# Shaping an antibody against an anti-anti-sigma factor

The target is an anti-anti-sigma factor from Colwelliaceae: MTVSRRISPDGKELVIAIDARFDFSLHQLFRDAYTSITTQDLSYVLDLSKTEYMDSSALGMILLLKDHVQLYAGQLTISKPSETVRKILEIAQFQRLMTIE

The starting antibody Fv, numbered sequentially along each chain: VH: EVQLLESGGGLVQPGGSLRLSCAASGFIFSFSFMSWVRQAPGKGLEWVSSILVPTGVTYYADSVKGRFTISRDNSKNTLYLQMNSLRAEDTAVYYCARLELHMEPISVSMDVWGQGTTVTVSS VL: QAVLTQPASLSASPGASASLTCTLRSGISVGSYGIYWYQQKPGSPPQYLLRYYSDSDKQQGSGVPSRFSGSKDASANAGILLISGLQSEDEADYYCMISNFFHIVFGGGTKLTVL

The predicted pose of the binder on its target:
């Protein structure tokens, strides 16, 4: 499964997880994971712990998720990126727009 | 079909200014990193500038830093290069290119190129 | 001192192979970089050919024939573009490139003549 989502046990977080490759081939699945969620003040977690590859399309898709989260007054956290993925996010200065843990 | 088309080249005097445009089609422009590369007559390729995602981390070659500004308008699918304080050595064909990210090592290829627009800086 | 050095010209016969070198300056190691190659024919923009980092981490550009391949010569601190089965349309300028994140450096180019 390449894109999955779940609600955290406490009900306060929507977790979206990406397996293996985060590229444009996931565009529709990734968009479908969040666009129907209109809950106010929800915490979103993008779990990249199993993500091995990411390209510029993935960065663009994360920014679209950020826009959605902000529309509903939520927060976005990027969780457990690999060292290489973390460096890509930092070079693109995503730490200025969202939390990276 | 992926296409890049440059425009805005021309003849300009030293010290002058010029703005180049690159119209993009056939891909989601707002997801793409973009670059300008130039080639002086009879010379090799020289990287000029790159721009990442829309809120715009930018990089410049030392030869143009402080004089050139790369920017983009995602609503018009257009990349720009504002060139100020032009010098004779800026005379070149200017290409725009789409960048593709590679992770190991973190680096880019220029997988799509435009046809180029010619800038001539001459008295 | 240039970051990437390429010979200015190279000639080879149709059907033969050409080995184009891209030498990194001292102080940086070819092992640490993906080496990117571009072809440019007269009057045309460059076209992406391929990337080589290692045998397990390489990429052929879209539509690029398999007779174009990349490698590295660690002892020479160089990236290599091999063109086998040379054809007349392979006559072109060839540029190598490296990038460090998004800062990009090209070699000076090699003019390949197919005689």
């Amino acid at each position: 499964m390449t894109v999955s989502r779940r609600i955290s046990p406490d009900g306060k977080e929507l977790v979206i997880a990406i397996d293996a490759r985060f590229d444009f081939s996931l565009h529709q699945l990734f968009r479908d994971a969040y666009t129907s969620i209109t809950t106010q003040d929800l915490s979103y977690v993008l779990d990249l712990s199993k993500t091995e590859y990411m390209d510029s399309s993935a960065l663009g898709m994360i920014l679209l998720l950020k826009d959605h989260v902000q529309l509903y007054a939520g927060q976005l956290t990027i969780s457990k990126p690999s060292e290489t993925v973390r460096k890509i996010l930092e070079i693109a200065q995503f730490q200025r727009l969202m939390t990276i843990e | 079909e992926v296409q890049l088309l440059e425009s805005g080249g021309g003849l300009v005097q030293p010290g002058g200014s010029l703005r180049l445009s690159c119209a993009a089609s056939g891909f989601i422009f707002s997801f793409s990193f973009m670059s300008w590369v130039r080639q002086a007559p009879g010379k090799g390729l020289e990287w000029v500038s790159s721009i990442l995602v829309p809120t715009g981390v930018t990089y410049y070659a030392d030869s143009v830093k402080g004089r050139f500004t790369i920017s983009r308008d995602n609503s018009k699918n257009t990349l720009y290069l504002q060139m100020n304080s032009l010098r004779a050595e800026d005379t070149a064909v200017y290409y725009c290119a789409r960048l593709e990210l590679h992770m190991e090592p973190i680096s880019v290829s220029m997988d799509v190129w435009g046809q180029g627009t010619t800038v001539t800086v001459s008295s | 001192q240039a970051v990437l050095t390429q010979p200015a010209s190279l000639s080879a016969s149709p059907g033969a192979s050409a080995s184009l070198t891209c030498t990194l300056r001292s102080g940086i190691s070819v092992g640490s970089y993906g080496i990117y190659w571009y072809q440019q024919k007269p009057g045309s923009p460059p076209q992406y050919l391929l990337r080589y980092y290692s045998d397990s981490d390489k990429q052929q550009g879209s539509g690029v024939p398999s007779r174009f391949s990349g490698s590295k010569d660690a002892s020479a601190n160089a990236g290599i573009l091999l063109i086998s089965g040379l054809q007349s349309e392979d006559e072109a300028d060839y540029y190598c490139m490296i990038s460090n994140f998004f800062h990009i450096v090209f070699g000076g180019g090699t003019k390949l003549t197919v005689l």

Every structure and outcome here comes from comparing computer predictions, with nothing measured at the bench.

## The heavy-chain loops

Q: Is heavy F31->H together with heavy M103->I bad news for predicted binding?

A: Yes, very bad news. In the starting design, our first reference, heavy F31 in CDR-H1 nestles among target F24, S57, G60, M61 and L64. Heavy M103 in CDR-H3 lies against target E52, Y53, M54, T84 and I88. The variant has no reliable predicted placement, and the blame cannot be divided between the mutations.

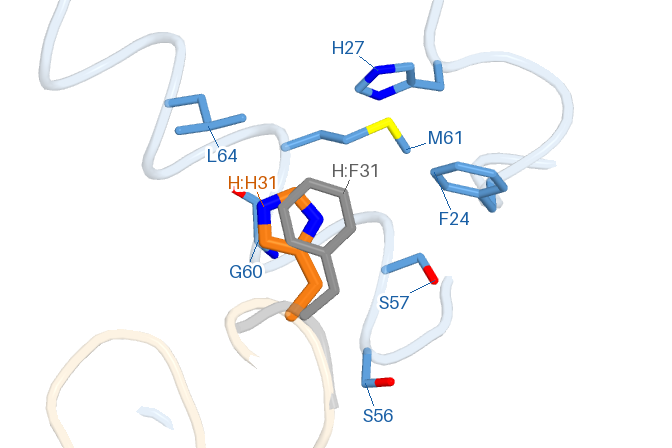
Heavy F31->H overlaid on the reference pose near target F24, M61 and L64, with the old side chain gray, the new one orange and target residues blue. Only one of the repeated predictions is pictured each time, with dashes for its possible hydrogen bonds; the text goes by what most predictions agree on, which may be fewer bonds.

Q: If we introduce heavy F33->T and heavy Y59->V, should we expect the binder to improve?

A: No, expect a steep decline. Heavy F33 rests on target S56 and L59, while heavy Y59 in CDR-H2 only grazes target I91. Trading both rings for short, branched side chains may remove useful packing, though the new contacts are too uncertain to describe.

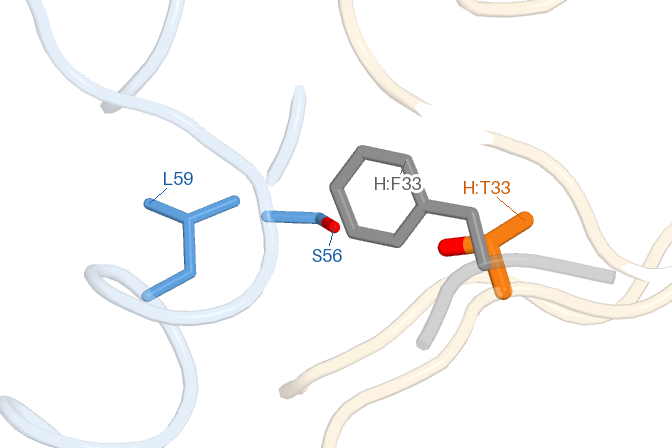
Heavy F33->T beside target S56 and L59.

Q: Does the variant with heavy F31->E and heavy P54->S retain less predicted affinity than the reference?

A: Yes, far less. Glutamate brings a charge into the largely nonpolar surroundings of heavy F31, and serine replaces a rigid CDR-H2 proline that touches target L63. Either could plausibly hurt, and no trustworthy complex emerges.

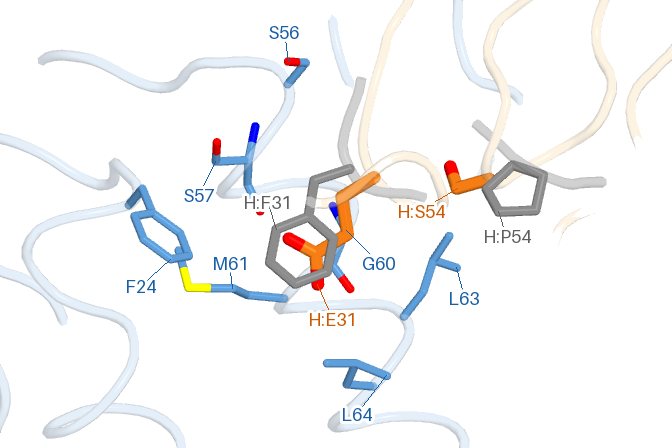
Heavy F31->E and P54->S overlaid on the reference pose near target F24, M61, L63 and L64.

## CDR-L3 and CDR-H3

Q: What would you expect light F101->M to do to binding strength, if anything?

A: Probably weaken it. The CDR-L3 phenylalanine leans on target K87 and I91, whereas methionine keeps only I91. A flat ring may cover the lysine's hydrocarbon stem better than a thin chain can. Elsewhere, heavy T55 picks up target L97 and heavy V57 loses target A92.

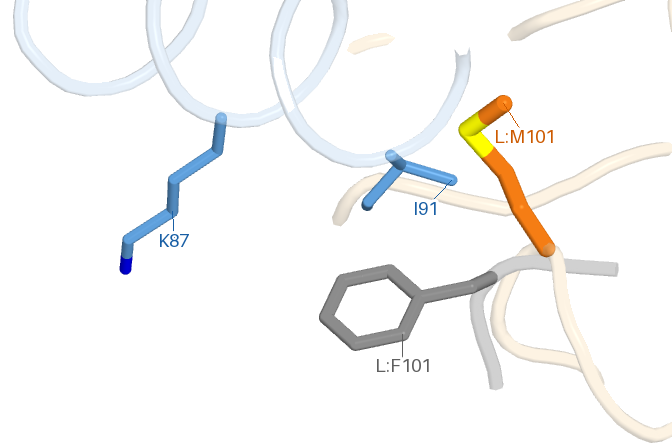
Light F101->M beside target K87 and I91.

Q: Would heavy M103->F with heavy S107->G be bad news for binding?

A: Yes, the prediction is much worse. A rigid ring replaces the flexible methionine beside target Y53 and I88. Heavy S107 has no consistent target contact, though glycine could loosen its loop. The variant cannot be placed with confidence, so the cause stays open.

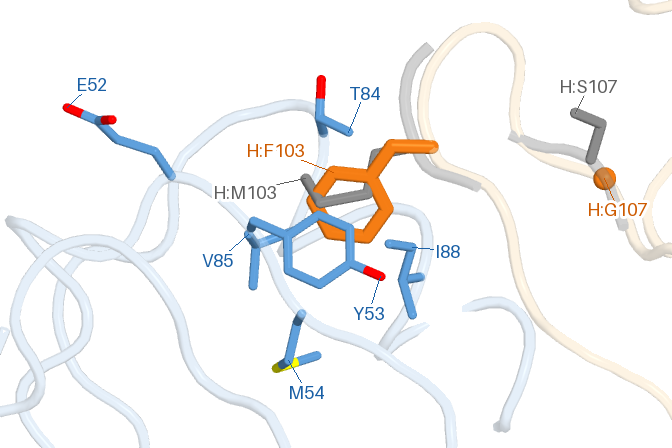
Heavy M103->F and S107->G with target Y53, M54, T84 and I88.

## Nonpolar contacts across the heavy chain

Q: Should we expect heavy V53->I to improve the binder?

A: Yes, improvement is expected, and this variant becomes the reference. Both valine and isoleucine at this CDR-H2 position touch target L59. The extra carbon may fill the space beside that leucine more snugly, but the contact partner is unchanged and does not itself explain the gain.

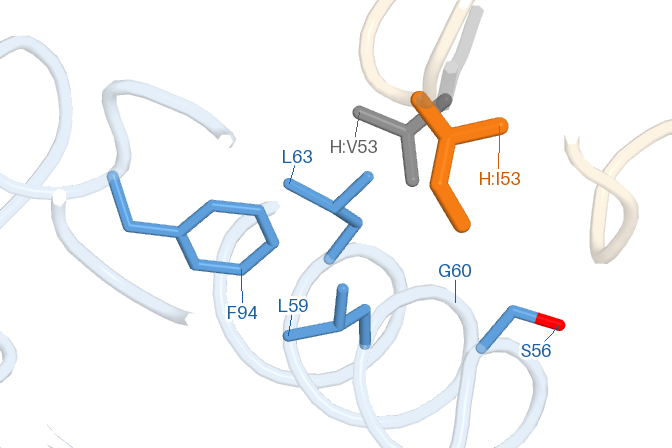
Heavy V53->I near target L59, L63 and F94.

Q: Does heavy M103->F on its own leave less predicted affinity than the reference has?

A: Yes, much less. Phenylalanine keeps methionine's contacts with target E52, Y53, M54, T84 and I88, and even adds V85. Meanwhile, heavy P54 loses a contact it has in the reference with target F94. Perhaps the bulky ring fits only by shifting the antibody, so touching more residues locally need not help.

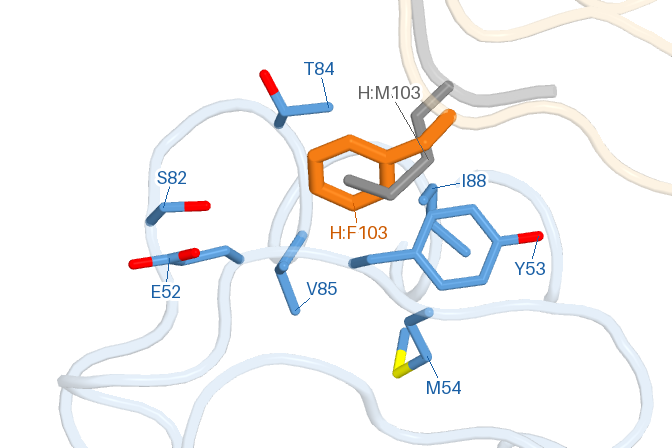
Heavy M103->F among target Y53, M54, T84, V85 and I88.

Q: What is heavy I28->E expected to do to the strength of binding?

A: Probably weaken it greatly. Isoleucine in CDR-H1 sits against the ring of target F24, which glutamate merely brushes. A charged group is likely a poor partner for that oily surface. CDR-H2 contacts also change: heavy I53 and P54 lose target L59 and F94 respectively, while heavy L52 gains target A92 and heavy T55 gains target F94.

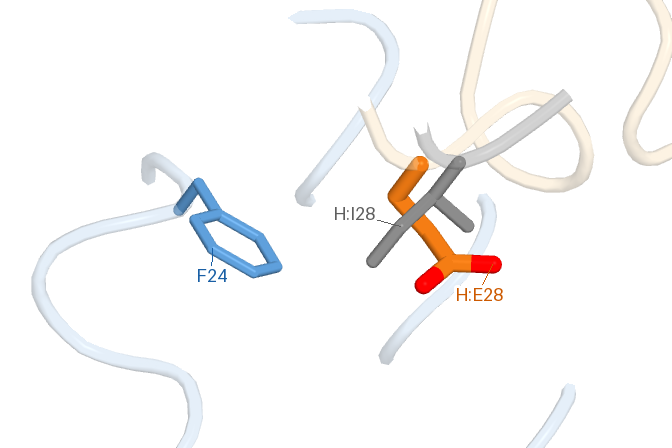
Heavy I28->E beside target F24.

Q: Is the pairing of heavy P54->Y and heavy L101->Y bad news for modelled binding?

A: Yes, by a wide margin. Heavy P54 meets target L63 and F94, and heavy L101 in CDR-H3 meets target D55 and I88. Tyrosine may be too large for either site, but there is no dependable structure of the variant to check.

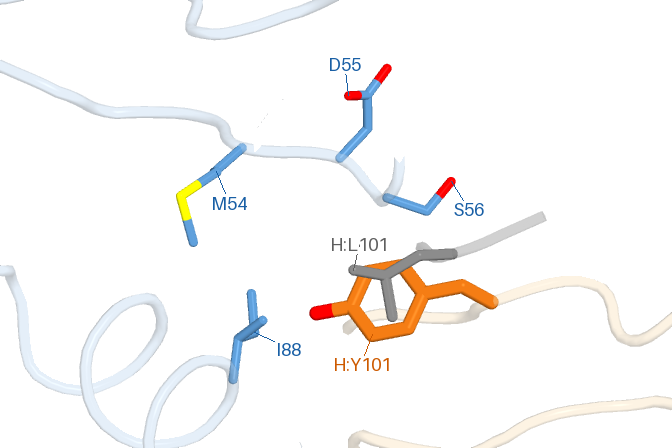
Heavy L101->Y near target M54, D55, S56 and I88.

Q: If we introduce heavy M103->Y, should we expect an improvement?

A: No, expect a large decline. Tyrosine keeps target Y53, M54, T84 and I88, drops E52, and forms a hydrogen bond to the M54 backbone. As with phenylalanine, heavy P54 parts from target F94. The new bond apparently cannot make up for a ring at this position.

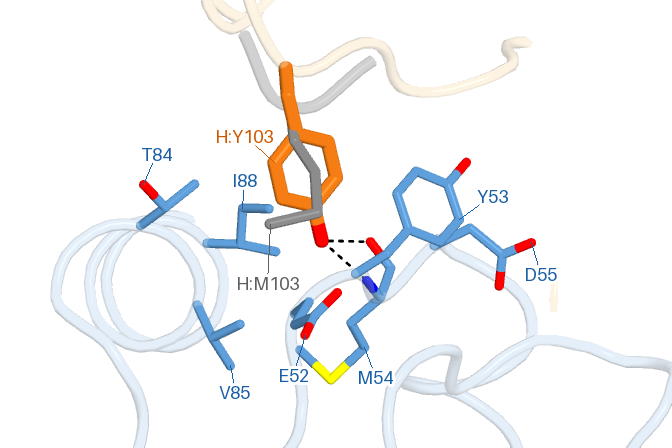
Heavy M103->Y among target Y53, M54, T84 and I88.

## CDR-H2 and the CDR-H3 contact patch

Q: Does the heavy I53->Y variant retain less predicted affinity than the reference?

A: Yes, it retains less. Tyrosine gives up target L59 and reaches L63, A92 and F94 instead, while heavy P54 loses target F94. Taken with the earlier valine result, this suggests that a medium-sized aliphatic side chain suits the space and a long aromatic one overshoots it.

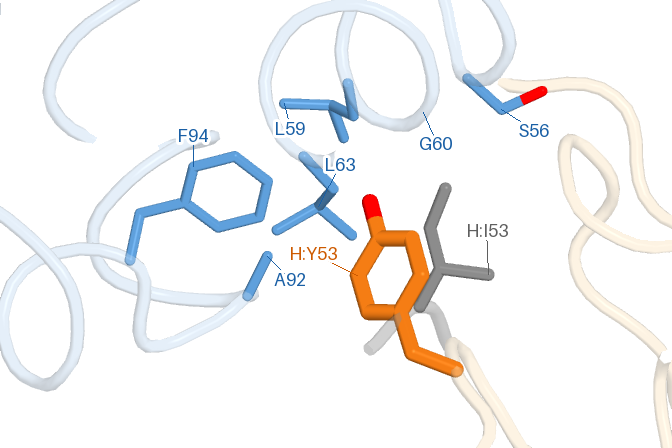
Heavy I53->Y near target L59, L63, A92 and F94.

Q: What effect, if any, would you expect heavy T55->N to have on binding?

A: It probably strengthens it, and the mutation joins heavy I53 in the reference. Neither threonine nor asparagine makes a lasting contact with the target, so the contacts offer no explanation. Asparagine is often comfortable in turns and might help shape CDR-H2, but that is conjecture.

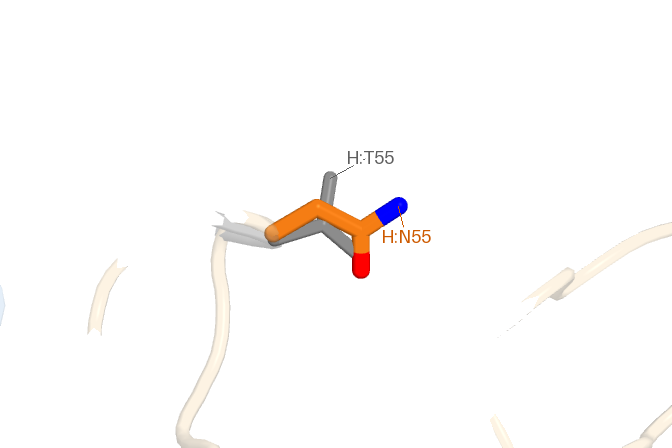
Heavy T55->N, with no target residue close enough to be drawn.

Q: Is heavy Y59->F combined with heavy M103->N bad news for predicted binding?

A: No, it's good news, and both mutations enter the reference. Heavy F59 skims target I91 just as tyrosine does. Heavy N103 keeps target Y53 and T84, gives up packing against M54 and I88, and hydrogen-bonds to the M54 backbone. Heavy L101 also gains a backbone hydrogen bond to target Y53.

A compact amide may satisfy the target's backbone without tyrosine's bulk. Still, neither mutation is tested alone, so neither can claim the credit.

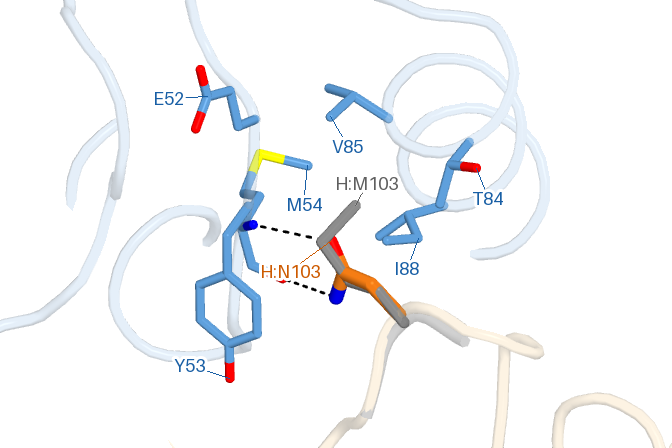
Heavy M103->N among target Y53, M54, T84 and I88.

## Contacts along the target's helices

Q: Should we expect a better binder from heavy F33->M?

A: No, expect a decline. Phenylalanine spans target S56 and L59, but methionine reaches only S56, suggesting that the ring's breadth matters on this helix. Heavy L52 gains target A92, while heavy P54 loses target F94.

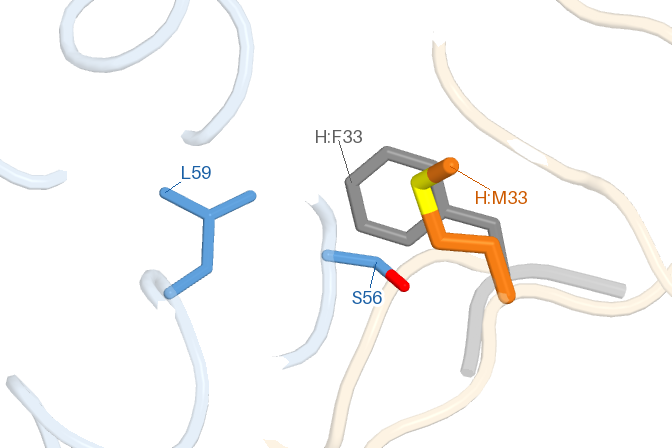
Heavy F33->M beside target S56 and L59.

Q: Does a variant carrying heavy V57->M and heavy I106->Q hold less predicted affinity than the reference?

A: Yes, far less. Heavy V57 in CDR-H2 sits by target A92 and Q93, and heavy I106 in CDR-H3 lies along target T84, K87 and I88. Lengthening the first or making the second polar could spoil the fit, but the modelled complex is too uncertain to say.

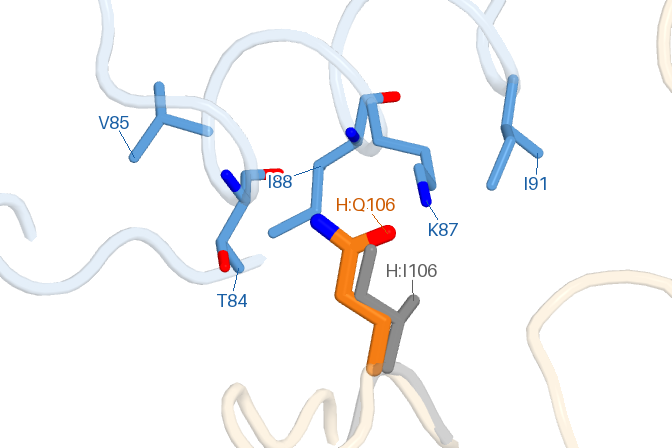
Heavy I106->Q overlaid on the reference pose near target T84, K87 and I88.

Q: How would you expect heavy F31->L to affect binding strength?

A: It probably weakens it sharply. Leucine still touches target F24, S57 and G60, but loses H27, M61, L64 and the backbone hydrogen bond to S56. Heavy P54 also loses target F94. Being hydrophobic seems insufficient here: the site, with room left by the tiny target G60, appears to need a broad ring to fill it.

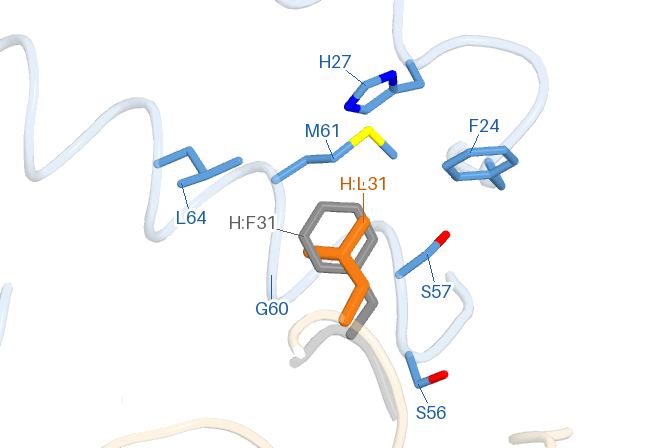
Heavy F31->L among target F24, H27, G60, M61 and L64.

Q: Is heavy N103->Y bad news for binding in the prediction?

A: Yes, it is a major setback. Tyrosine keeps target Y53 and T84 and adds packing against M54, V85 and I88, but the hydrogen bond to the M54 backbone disappears. Heavy V57 also loses target A92. Tyrosine here fares badly both with and without that bond, which points to size or shape as the likely problem.

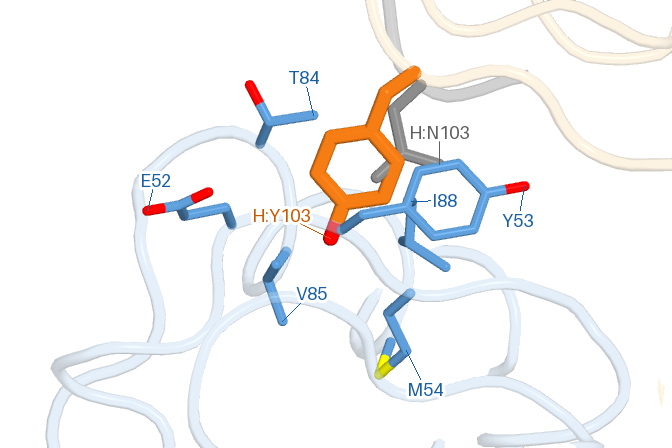
Heavy N103->Y among target Y53, M54, T84, V85 and I88.

Q: If we introduce heavy V57->I and light F102->W, should we expect the binder to improve?

A: No, expect a severe drop. Heavy I57 keeps valine's contacts with target A92 and Q93. Light F102 rests on target I91, whereas tryptophan finds no stable contact. That loss is a plausible culprit, although the heavy-chain mutation cannot be cleared.

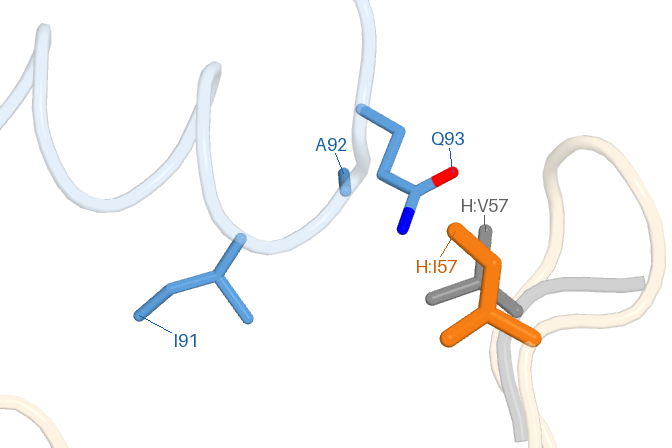
Heavy V57->I near target I91, A92 and Q93.

## The whole interface

The best design carries heavy V53->I, T55->N, Y59->F and M103->N. It is predicted to be far better than the start, and its interface is modelled with confidence.

Its sequence is: VH: EVQLLESGGGLVQPGGSLRLSCAASGFIFSFSFMSWVRQAPGKGLEWVSSILIPNGVTFYADSVKGRFTISRDNSKNTLYLQMNSLRAEDTAVYYCARLELHNEPISVSMDVWGQGTTVTVSS VL: QAVLTQPASLSASPGASASLTCTLRSGISVGSYGIYWYQQKPGSPPQYLLRYYSDSDKQQGSGVPSRFSGSKDASANAGILLISGLQSEDEADYYCMISNFFHIVFGGGTKLTVL

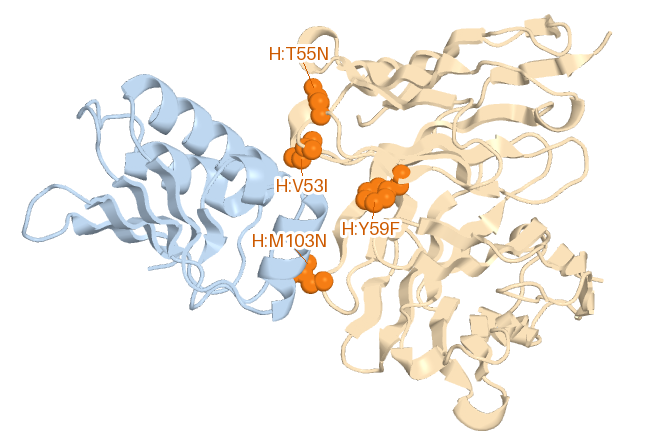
The final complex, with the target pale blue, the binder pale orange and the side chains that differ from the start as orange spheres.

What does this target want? The predictions favor phenylalanine against its helices: heavy F31 in the site around target F24, G60 and M61, heavy F33 across target S56 and L59, and light F101 over target K87 and I91. Light F102 probably belongs with them, though its evidence comes from a paired mutation.

Around those rings, they favor isoleucine at heavy 28, against target F24, and at heavy 53, against target L59 and L63. Heavy P54, V57, L101 and I106 supply further packing and are sensible to keep, although none is tested alone. The contact between heavy P54 and target F94 vanishes in several poorer variants, making it worth watching.

At heavy 103, the favored design has a small polar side chain that bonds to the target M54 backbone, introduced alongside heavy F59. Asparagine is also preferred to threonine at heavy 55, without a direct contact to explain why.

The predictions argue against aromatic bulk at heavy 53 and 103, negative charge beside target F24, and replacing the contacting phenylalanines with leucine or methionine.